# A helical minibinder against a CBS domain-containing protein

A phenylalanine on one target helix is the landmark of this site, with side chains from successive turns of the binder gathered around its ring. The target is a CBS domain-containing protein from unclassified Candidatus Omnitrophota, possibly one domain of the full protein.

Target sequence: MKIKCPYCGHENIAGADHCDKCLHSFTQKDLPTPGKDKVQKLIMTETVSNFISKIPPIIVSPETSVQEVIDKMQALPMKGCVLICNSKKKLLGIASIRDILLKVAGIVDEKKRNTFPVKNILTPNPECLDKDAPLSFALHKMFIGRFRHVPVLDNGVPIGVVSTRDIIEYFNKKK

Starting binder sequence: DDDDDDETERLMLRLLKILFEEVVDEIRIFLEAAARNGNLEILGKLVINPIISFIENVAIFLEFVRRRRRRRQQ

Here is the predicted structure of the unmutated complex.
């Protein structure tokens, strides 16, 4: 299914959170009325907040050592990433298992990991969604944008992360 | 109905393919790091957990497909 951009008229893939041509961001008001297909209706109307993990996100400061990050990820095996926030709970970045493997493994000496801050390896300004965004926006980021973890915000404050695994688990449990 | 189940199956297969590619990529990167340095301990554990989770989700999905195909045959 495709949607027409309300700003320029360009046809976009359903689930896009912005127009491919004029780059204006879409909102829930810009989405078409879902058809009779129950799955398509669910992905266009259910909010991403229903799909975040029930286990709270791992949130750390920029000064948290990569060793502490690794330890926290080991303790919560269903978490594939950590969120890096400042003291005012503003999201600064994300660090995933992939970031650890690419930027720490075989590069930061094991003895130095306790003093090496996560800010040195984070991905800054990650693609995020508001808690009220439809699931289709998350799917678009995963299918087209190749993002594996999408932080979910409530008024700019992270409340969770939606991942490919979280969506799979939702549908596996819902049957 | 069966059409909704077909759409769910297609969505799940696409998601599982993406998850599989993520797991393979993490394994490859881990093996490349190990080749550089020989350190396999705690970082290997980070890779094992995603593999187990992927296998568990595939098993659950395959049971969904199996049950659905039994219903169609009845």
């Amino acid at each position: 299914m495709k949607i027409k951009c309300p700003y320029c008229g360009h046809e976009n893939i359903a689930g896009a959170d912005h127009c491919d041509k004029c780059l204006h961001s879409f909102t829930q008001k810009d989405l078409p009325t879902p058809g009779k297909d129950k799955v398509q209706k669910l992905i266009m109307t259910e909010t991403v907040s229903n799909f975040i993990s029930k286990i709270p996100p791992i949130i750390v400061s920029p000064e948290t050592s990569v060793q502490e990050v690794i330890d926290k990820m080991q303790a919560l095996p269903m978490k594939g990433c950590v969120l890096i926030c400042n003291s005012k709970k503003k999201l600064l970045g994300i660090a995933s298992i992939r970031d650890i493997l690419l930027k720490v493994a075989g590069i930061v000496d094991e003895k130095k990991r306790n003093t090496f801050p996560v800010k040195n390896i984070l991905t800054p300004n990650p693609e995020c969604l508001d808690k009220d965004a439809p699931l289709s926006f998350a799917l678009h980021k995963m299918f087209i944008g190749r993002f594996r973890h999408v932080p979910v915000l409530d008024n700019g404050v992270p409340i969770g992360v939606v991942s490919t695994r979280d969506i799979i688990e939702y549908f596996n449990k819902k049957k | 109905d069966d059409d909704d189940d077909d759409e769910t199956e297609r969505l799940m297969l696409r998601l599982l393919k993406i998850l599989f590619e993520e797991v393979v990529d993490e394994i490859r990167i881990f093996l490349e790091a190990a080749a550089r340095n020989g350190n396999l301990e705690i970082l290997g554990k980070l890779v094992i957990n995603p593999i187990i989770s992927f296998i568990e989700n595939v098993a659950i999905f395959l049971e969904f497909v199996r049950r659905r195909r039994r219903r169609r045959q009845q």

The binder has 74 residues and contacts the target through two helices. The first lies across that landmark, Phe143, and target Ile168, then continues toward target Leu101. The second runs back from target Ile70 to Lys175. All structures and binding outcomes here come from computation, not from experiment.

## The first helix and its neighbors

The variant D4E/R36Y lowers predicted affinity relative to the starting design. Binder Asp4 hydrogen-bonds to the backbone of target Lys38, and binder Arg36 to that of target Ala105. Glutamate holds its charge farther out, and tyrosine cannot reproduce arginine's hydrogen-bonding geometry. Either could cost a bond, but the variant has no reliable placement in which to check.

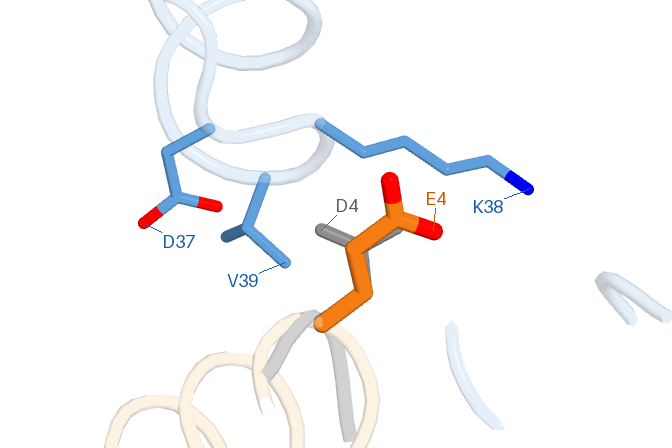
Binder substitution D4E, with the old side chain gray, the new one orange, and target Asp37, Lys38 and Val39 blue. Dashes in these pictures mark polar contacts in a single prediction; the text follows the consensus of the predictions, so the two can differ.

With L15F/E21K/V47L, the modelled interaction gets weaker. Binder Leu15 nestles among target Phe143, Thr164, Ile167 and Ile168, while binder Val47 meets target Leu101 and binder Glu21 has no steady partner. Larger side chains may crowd the occupied sites, although the new arrangement is uncertain and the charge reversal could also matter.

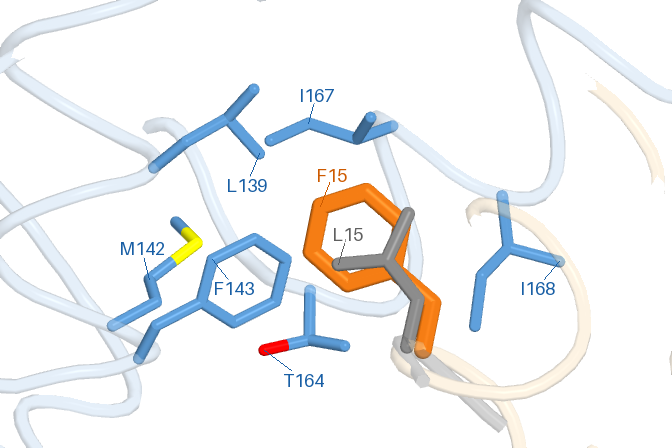
L15F overlaid on the earlier pose, among target Phe143, Thr164, Ile167 and Ile168.

A33T/F61K is less likely to bind, by the model. Binder Ala33 rests against target Ala105, where a branched threonine may fit poorly. Binder Phe61 only grazes target Asn172, so lysine might instead disturb the binder's own packing. No dependable pose emerges to separate these possibilities.

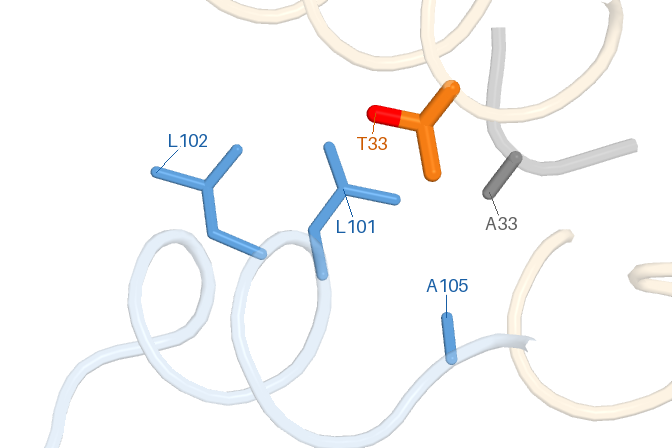
A33T beside target Leu101, Leu102 and Ala105.

Predicted affinity decreases with R14E/E22D/L43Q. Binder Arg14 lies against target Phe143, Glu22 against target Arg148, and Leu43 against target Ile70 and Ala105. The substitutions reverse a charge, shorten an acid and put an amide into a nonpolar contact. Any of these could explain why the binder no longer settles clearly.

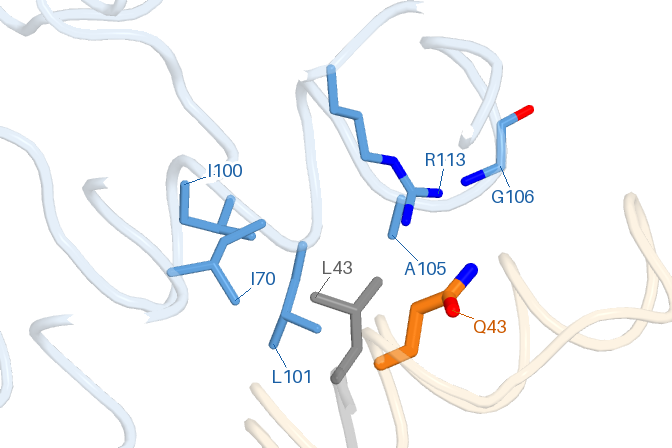
L43Q near target Ile70, Ile100, Ala105 and Arg113.

E7G/L11D weakens the modelled interaction and leaves the binder's position unresolved. Binder Glu7 touches target Val39, and binder Leu11 sits among target Leu139, Phe143 and Phe171. Burying aspartate in such a hydrophobic patch is probably costly, and glycine tends to loosen a helix.

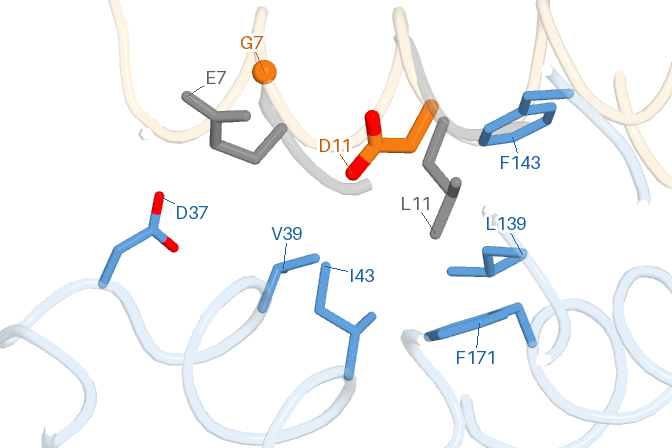
L11D and E7G overlaid on the earlier pose, with target Val39, Leu139, Phe143 and Phe171.

For E22Y/F64L, predicted affinity falls. Binder Glu22 lies along target Arg148, and binder Phe64 along target Lys175. Tyrosine removes a negative charge beside the arginine, while leucine offers the lysine less surface. Both are plausible costs, but the new contacts cannot be assigned with confidence.

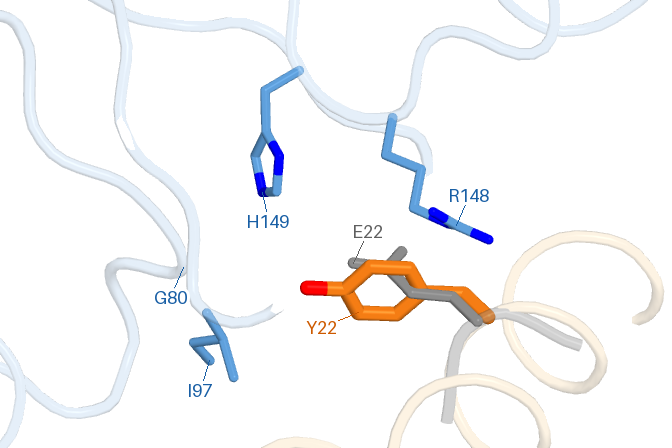
E22Y beside target Ile97, Arg148 and His149.

E7K/L15P makes binding less likely in the model, with no convincing placement. Lysine could relieve the repulsion between binder Glu7 and target Asp37. Proline, however, lacks the backbone hydrogen a helix needs and removes the leucine that meets target Phe143 and Ile168, making it the likelier cause. The starting sequence remains the best design so far.

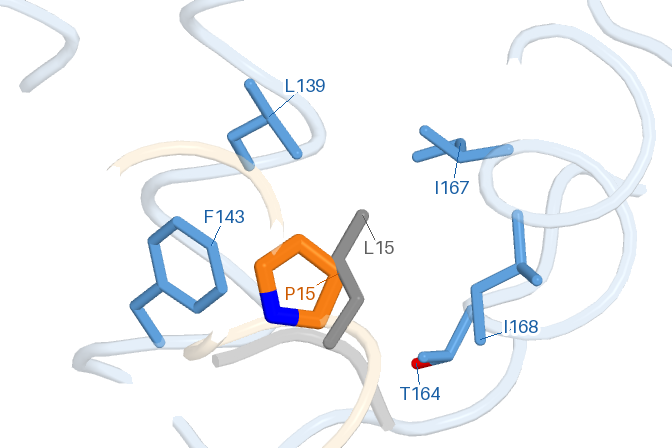
L15P overlaid on the earlier pose, facing target Phe143, Thr164, Ile167 and Ile168.

With I18V/N37Y/R67K, predicted affinity increases. Binder Val18 keeps isoleucine's contact with target Phe143 and adds target Thr164. Binder Tyr37 still lies on target Gly106, though without asparagine's hydrogen bond to its backbone, and position 67 has no steady partner either way. Elsewhere, binder Glu41 no longer sits near the like-charged target Glu110, while binder Leu11 and Ala33 lose some packing. A better fit and less repulsion may both contribute. All three substitutions are carried forward.

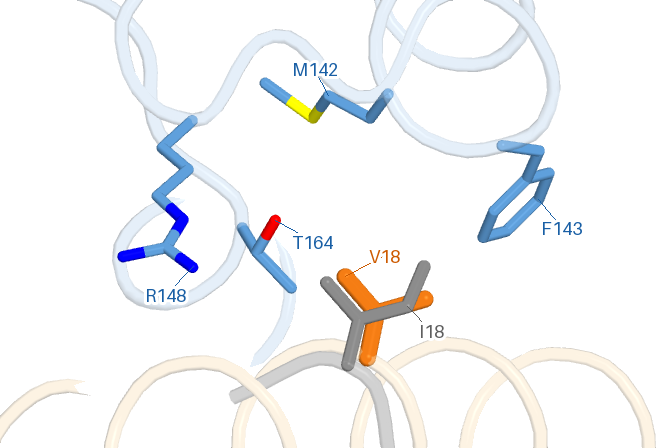
I18V among target Met142, Phe143, Arg148 and Thr164.

## Polar contacts and the middle of the interface

D25N/F61S makes the modelled interaction much weaker than in the best design so far. There, binder Asp25 forms salt bridges with target Arg98 and Arg148, which neutral asparagine cannot do. That loss is a reasonable explanation, but the variant has no trustworthy pose, and it also strips the ring from binder Phe61, at the fringe near target Asn172.

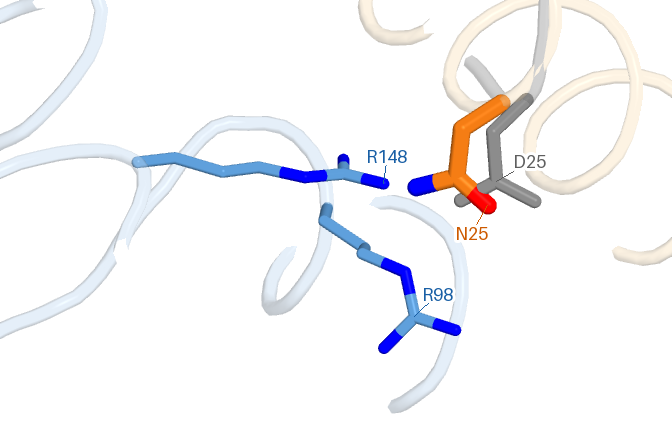
D25N overlaid on the earlier pose, with target Arg98 and Arg148.

Predicted affinity drops sharply with L46M/N57A. Binder Leu46 fits against target Ile70, Met73 and Gln74, while binder Asn57 touches target Ile168 and hydrogen-bonds to target Asn172. Methionine is more flexible than leucine, and alanine has no polar side chain. Two footholds of the second helix may loosen together, which would fit the poorly defined complex.

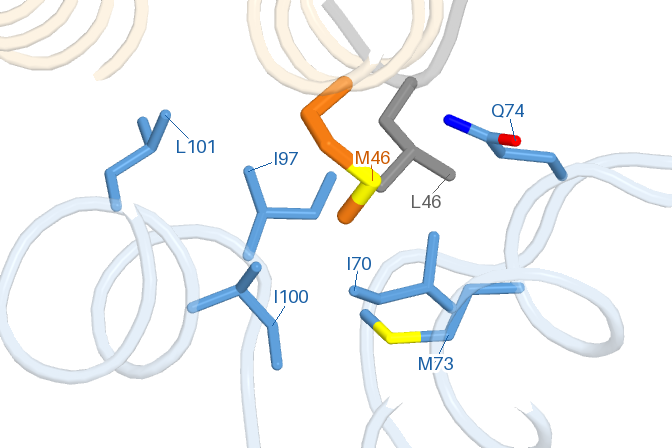
L46M near target Ile70, Met73, Gln74 and Ile100.

D4T/K45E is far less likely to bind, by the model. Binder Asp4 now has a salt bridge to target Lys38 that threonine cannot keep. Binder Lys45 merely brushes target Gln74, but reversing its charge adds acid to an already acidic stretch. With the placement uncertain, neither effect is established.

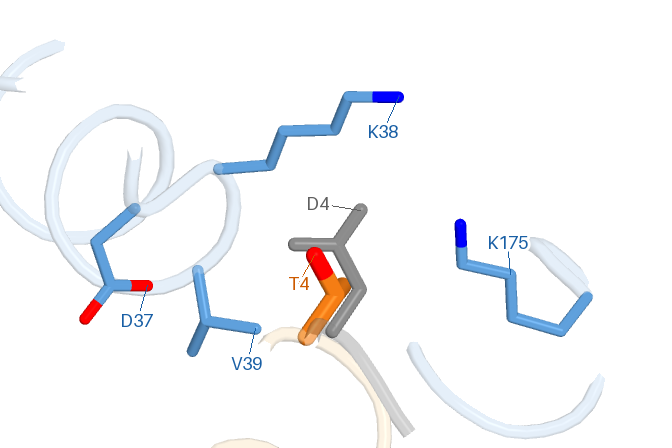
D4T beside target Asp37, Lys38, Val39 and Lys175.

L19S/E26I makes the modelled interaction much stronger. Binder Ile26 keeps glutamate's contact with target Ile97, and a hydrocarbon presumably suits that neighbor better than a charge. Binder Ser19 gives up leucine's packing against target Arg165 and Ile168 and hardly reaches the target.

Other contacts adjust: binder Thr8, Leu11 and Leu43 gain target Phe171, Leu139 and Ile100, respectively, while binder Ser53 loses target Arg165 and binder Asn57 loses a backbone hydrogen bond to target Asn172. The smaller serine may let the helices seat differently, but its effect is not isolated. Both substitutions are kept.

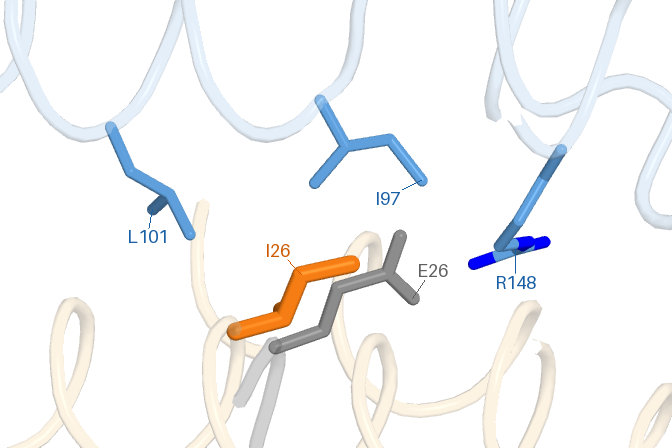
E26I beside target Ile97, Leu101 and Arg148.

V18I/F64Y brings a large decrease in predicted affinity. Binder Ile18 touches target Phe143 and Thr164 just as valine does, and binder Tyr64 retains the contacts with target Asn172 and Lys175. Farther away, binder Asp4 loses its salt bridge to target Lys38. These contacts do little to explain so large an effect.

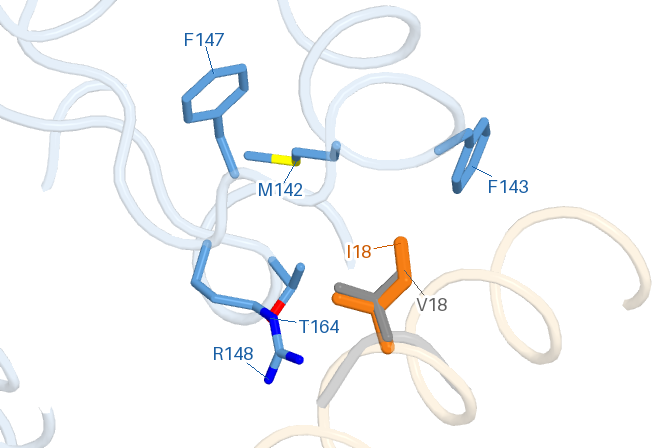
V18I among target Met142, Phe143, Arg148 and Thr164.

## The helix ends and the connecting loop

With D4E/L40D, the modelled interaction gets stronger. Binder Glu4 still touches target Lys38, but its salt bridge goes to target Lys175. In the loop, binder Asp40 trades leucine's contact with target Ala105 for a salt bridge to target Arg113. The second helix also gains packing against target Ile97, Val104 and Glu110.

This becomes the best design so far. D4E also appears in the weaker D4E/R36Y variant, so its value may depend on context, or the companion substitutions may decide both outcomes.

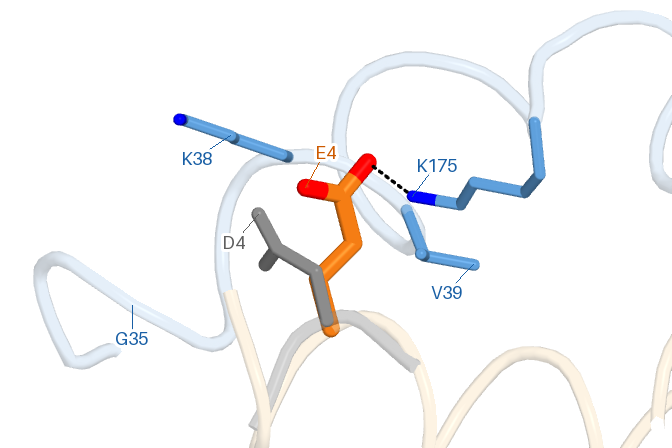
D4E near target Gly35, Lys38, Val39 and Lys175.

Predicted affinity falls steeply for R14Q/I52T/R71P. Binder Gln14 still meets target Phe143, and position 52 has no steady target contact before or after. Binder Pro71 loses arginine's contact with target Lys175 and may disrupt the helix end. The whole binder shifts, and its Glu4 and Asp5 lose their salt bridges to that lysine. New contacts with target Val39, Thr164 and Phe171 apparently do not compensate.

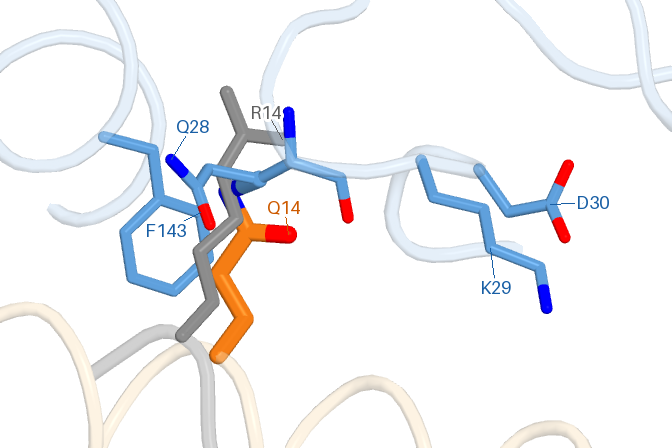
R14Q with the old binder overlaid on the new pose, near target Gln28, Lys29, Asp30 and Phe143.

By the model, E7D/M12Q/R71M is much less likely to bind. Binder Asp7 keeps the contact with target Val39. Binder Gln12 hydrogen-bonds to the backbone of target Ile168 but gives up methionine's packing against target Phe171 and Asn172. Binder Met71 loses target Lys175, and binder Phe64 and Lys67 lose interactions with target Asn172. The hold on the target's terminal helix probably suffers from several directions.

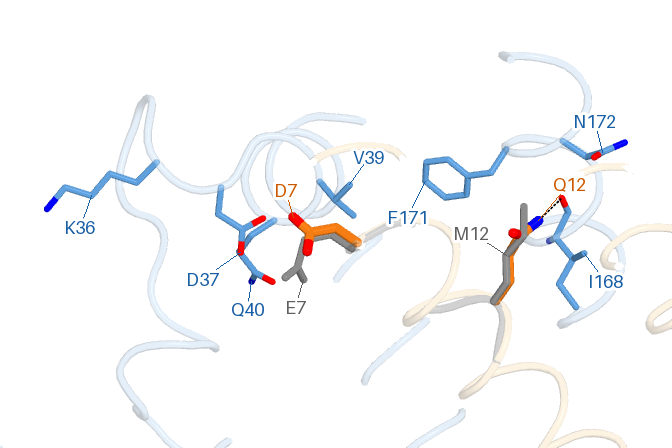
E7D and M12Q with target Val39, Ile168, Phe171 and Asn172.

E4D/D40N greatly weakens the modelled interaction. The salt bridges to target Lys175 and Arg113 both disappear, and the binder moves: its Asp4 now lies near the like-charged target Asp109, and its Asn40 against target Val39. This suggests that the two acids help orient the binder, without showing which matters more.

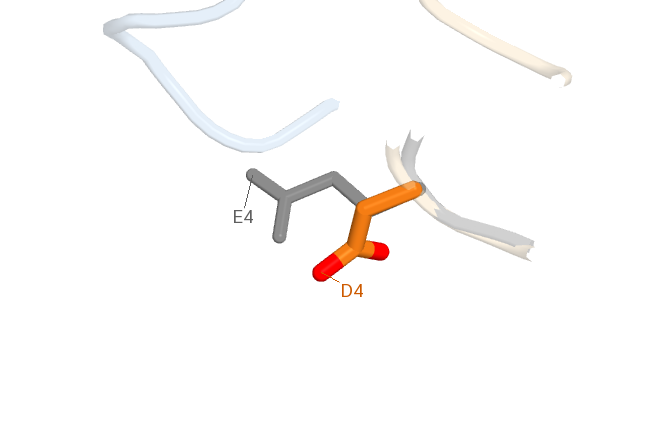
E4D with the old binder overlaid on the new pose and no target residue close enough to draw.

## The interface as a whole

The best design overall carries D4E/I18V/L19S/E26I/N37Y/L40D/R67K. Its predicted affinity is far higher than that of the starting design, and its interface is modelled with confidence.

Final binder sequence: DDDEDDETERLMLRLLKVSFEEVVDIIRIFLEAAARYGNDEILGKLVINPIISFIENVAIFLEFVRKRRRRRQQ

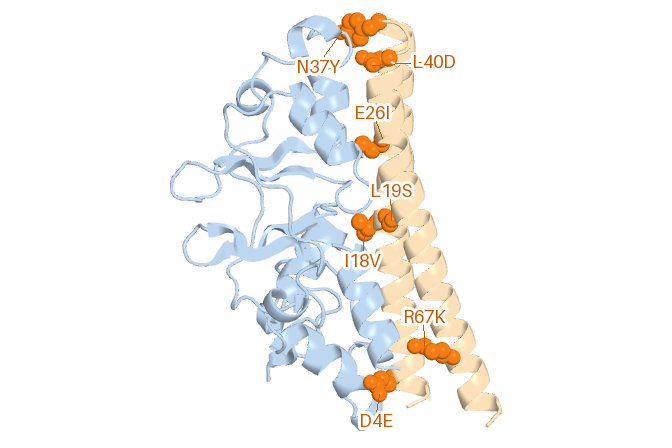
The final complex, with the target pale blue, the binder pale orange and the side chains that differ from the start as orange spheres.

The predictions favor a hydrophobic center. Binder Leu11, Met12, Leu15 and Val18 cover the target patch around Phe143, Ile168 and Phe171. Binder Ile26, Ile29 and Phe30 gather around target Leu101, with Leu43 and Leu46 against target Ile70 and Ile100. Moderate size seems to suit the first patch, where the preferred combination has leucine at 15, valine at 18 and a small serine at 19.

Around this center, the predictions favor binder acids facing target bases: Glu4 and Asp5 with Lys175, Glu21 with Arg146, Asp25 with Arg98, Asp40 with Arg113, and Glu56 with Arg165. On the second helix, polar Asn57, aromatic Phe64 and long-chained Arg71 follow the target's terminal helix and tail.

Since every variant combines substitutions, advice on any single position is an inference. With that limit, the predictions favor avoiding polar or charged replacements at binder positions 11, 12 and 43, extra bulk at 15 and 18, proline or glycine within the helices, and loss of the negative charges at 4, 25 and 40.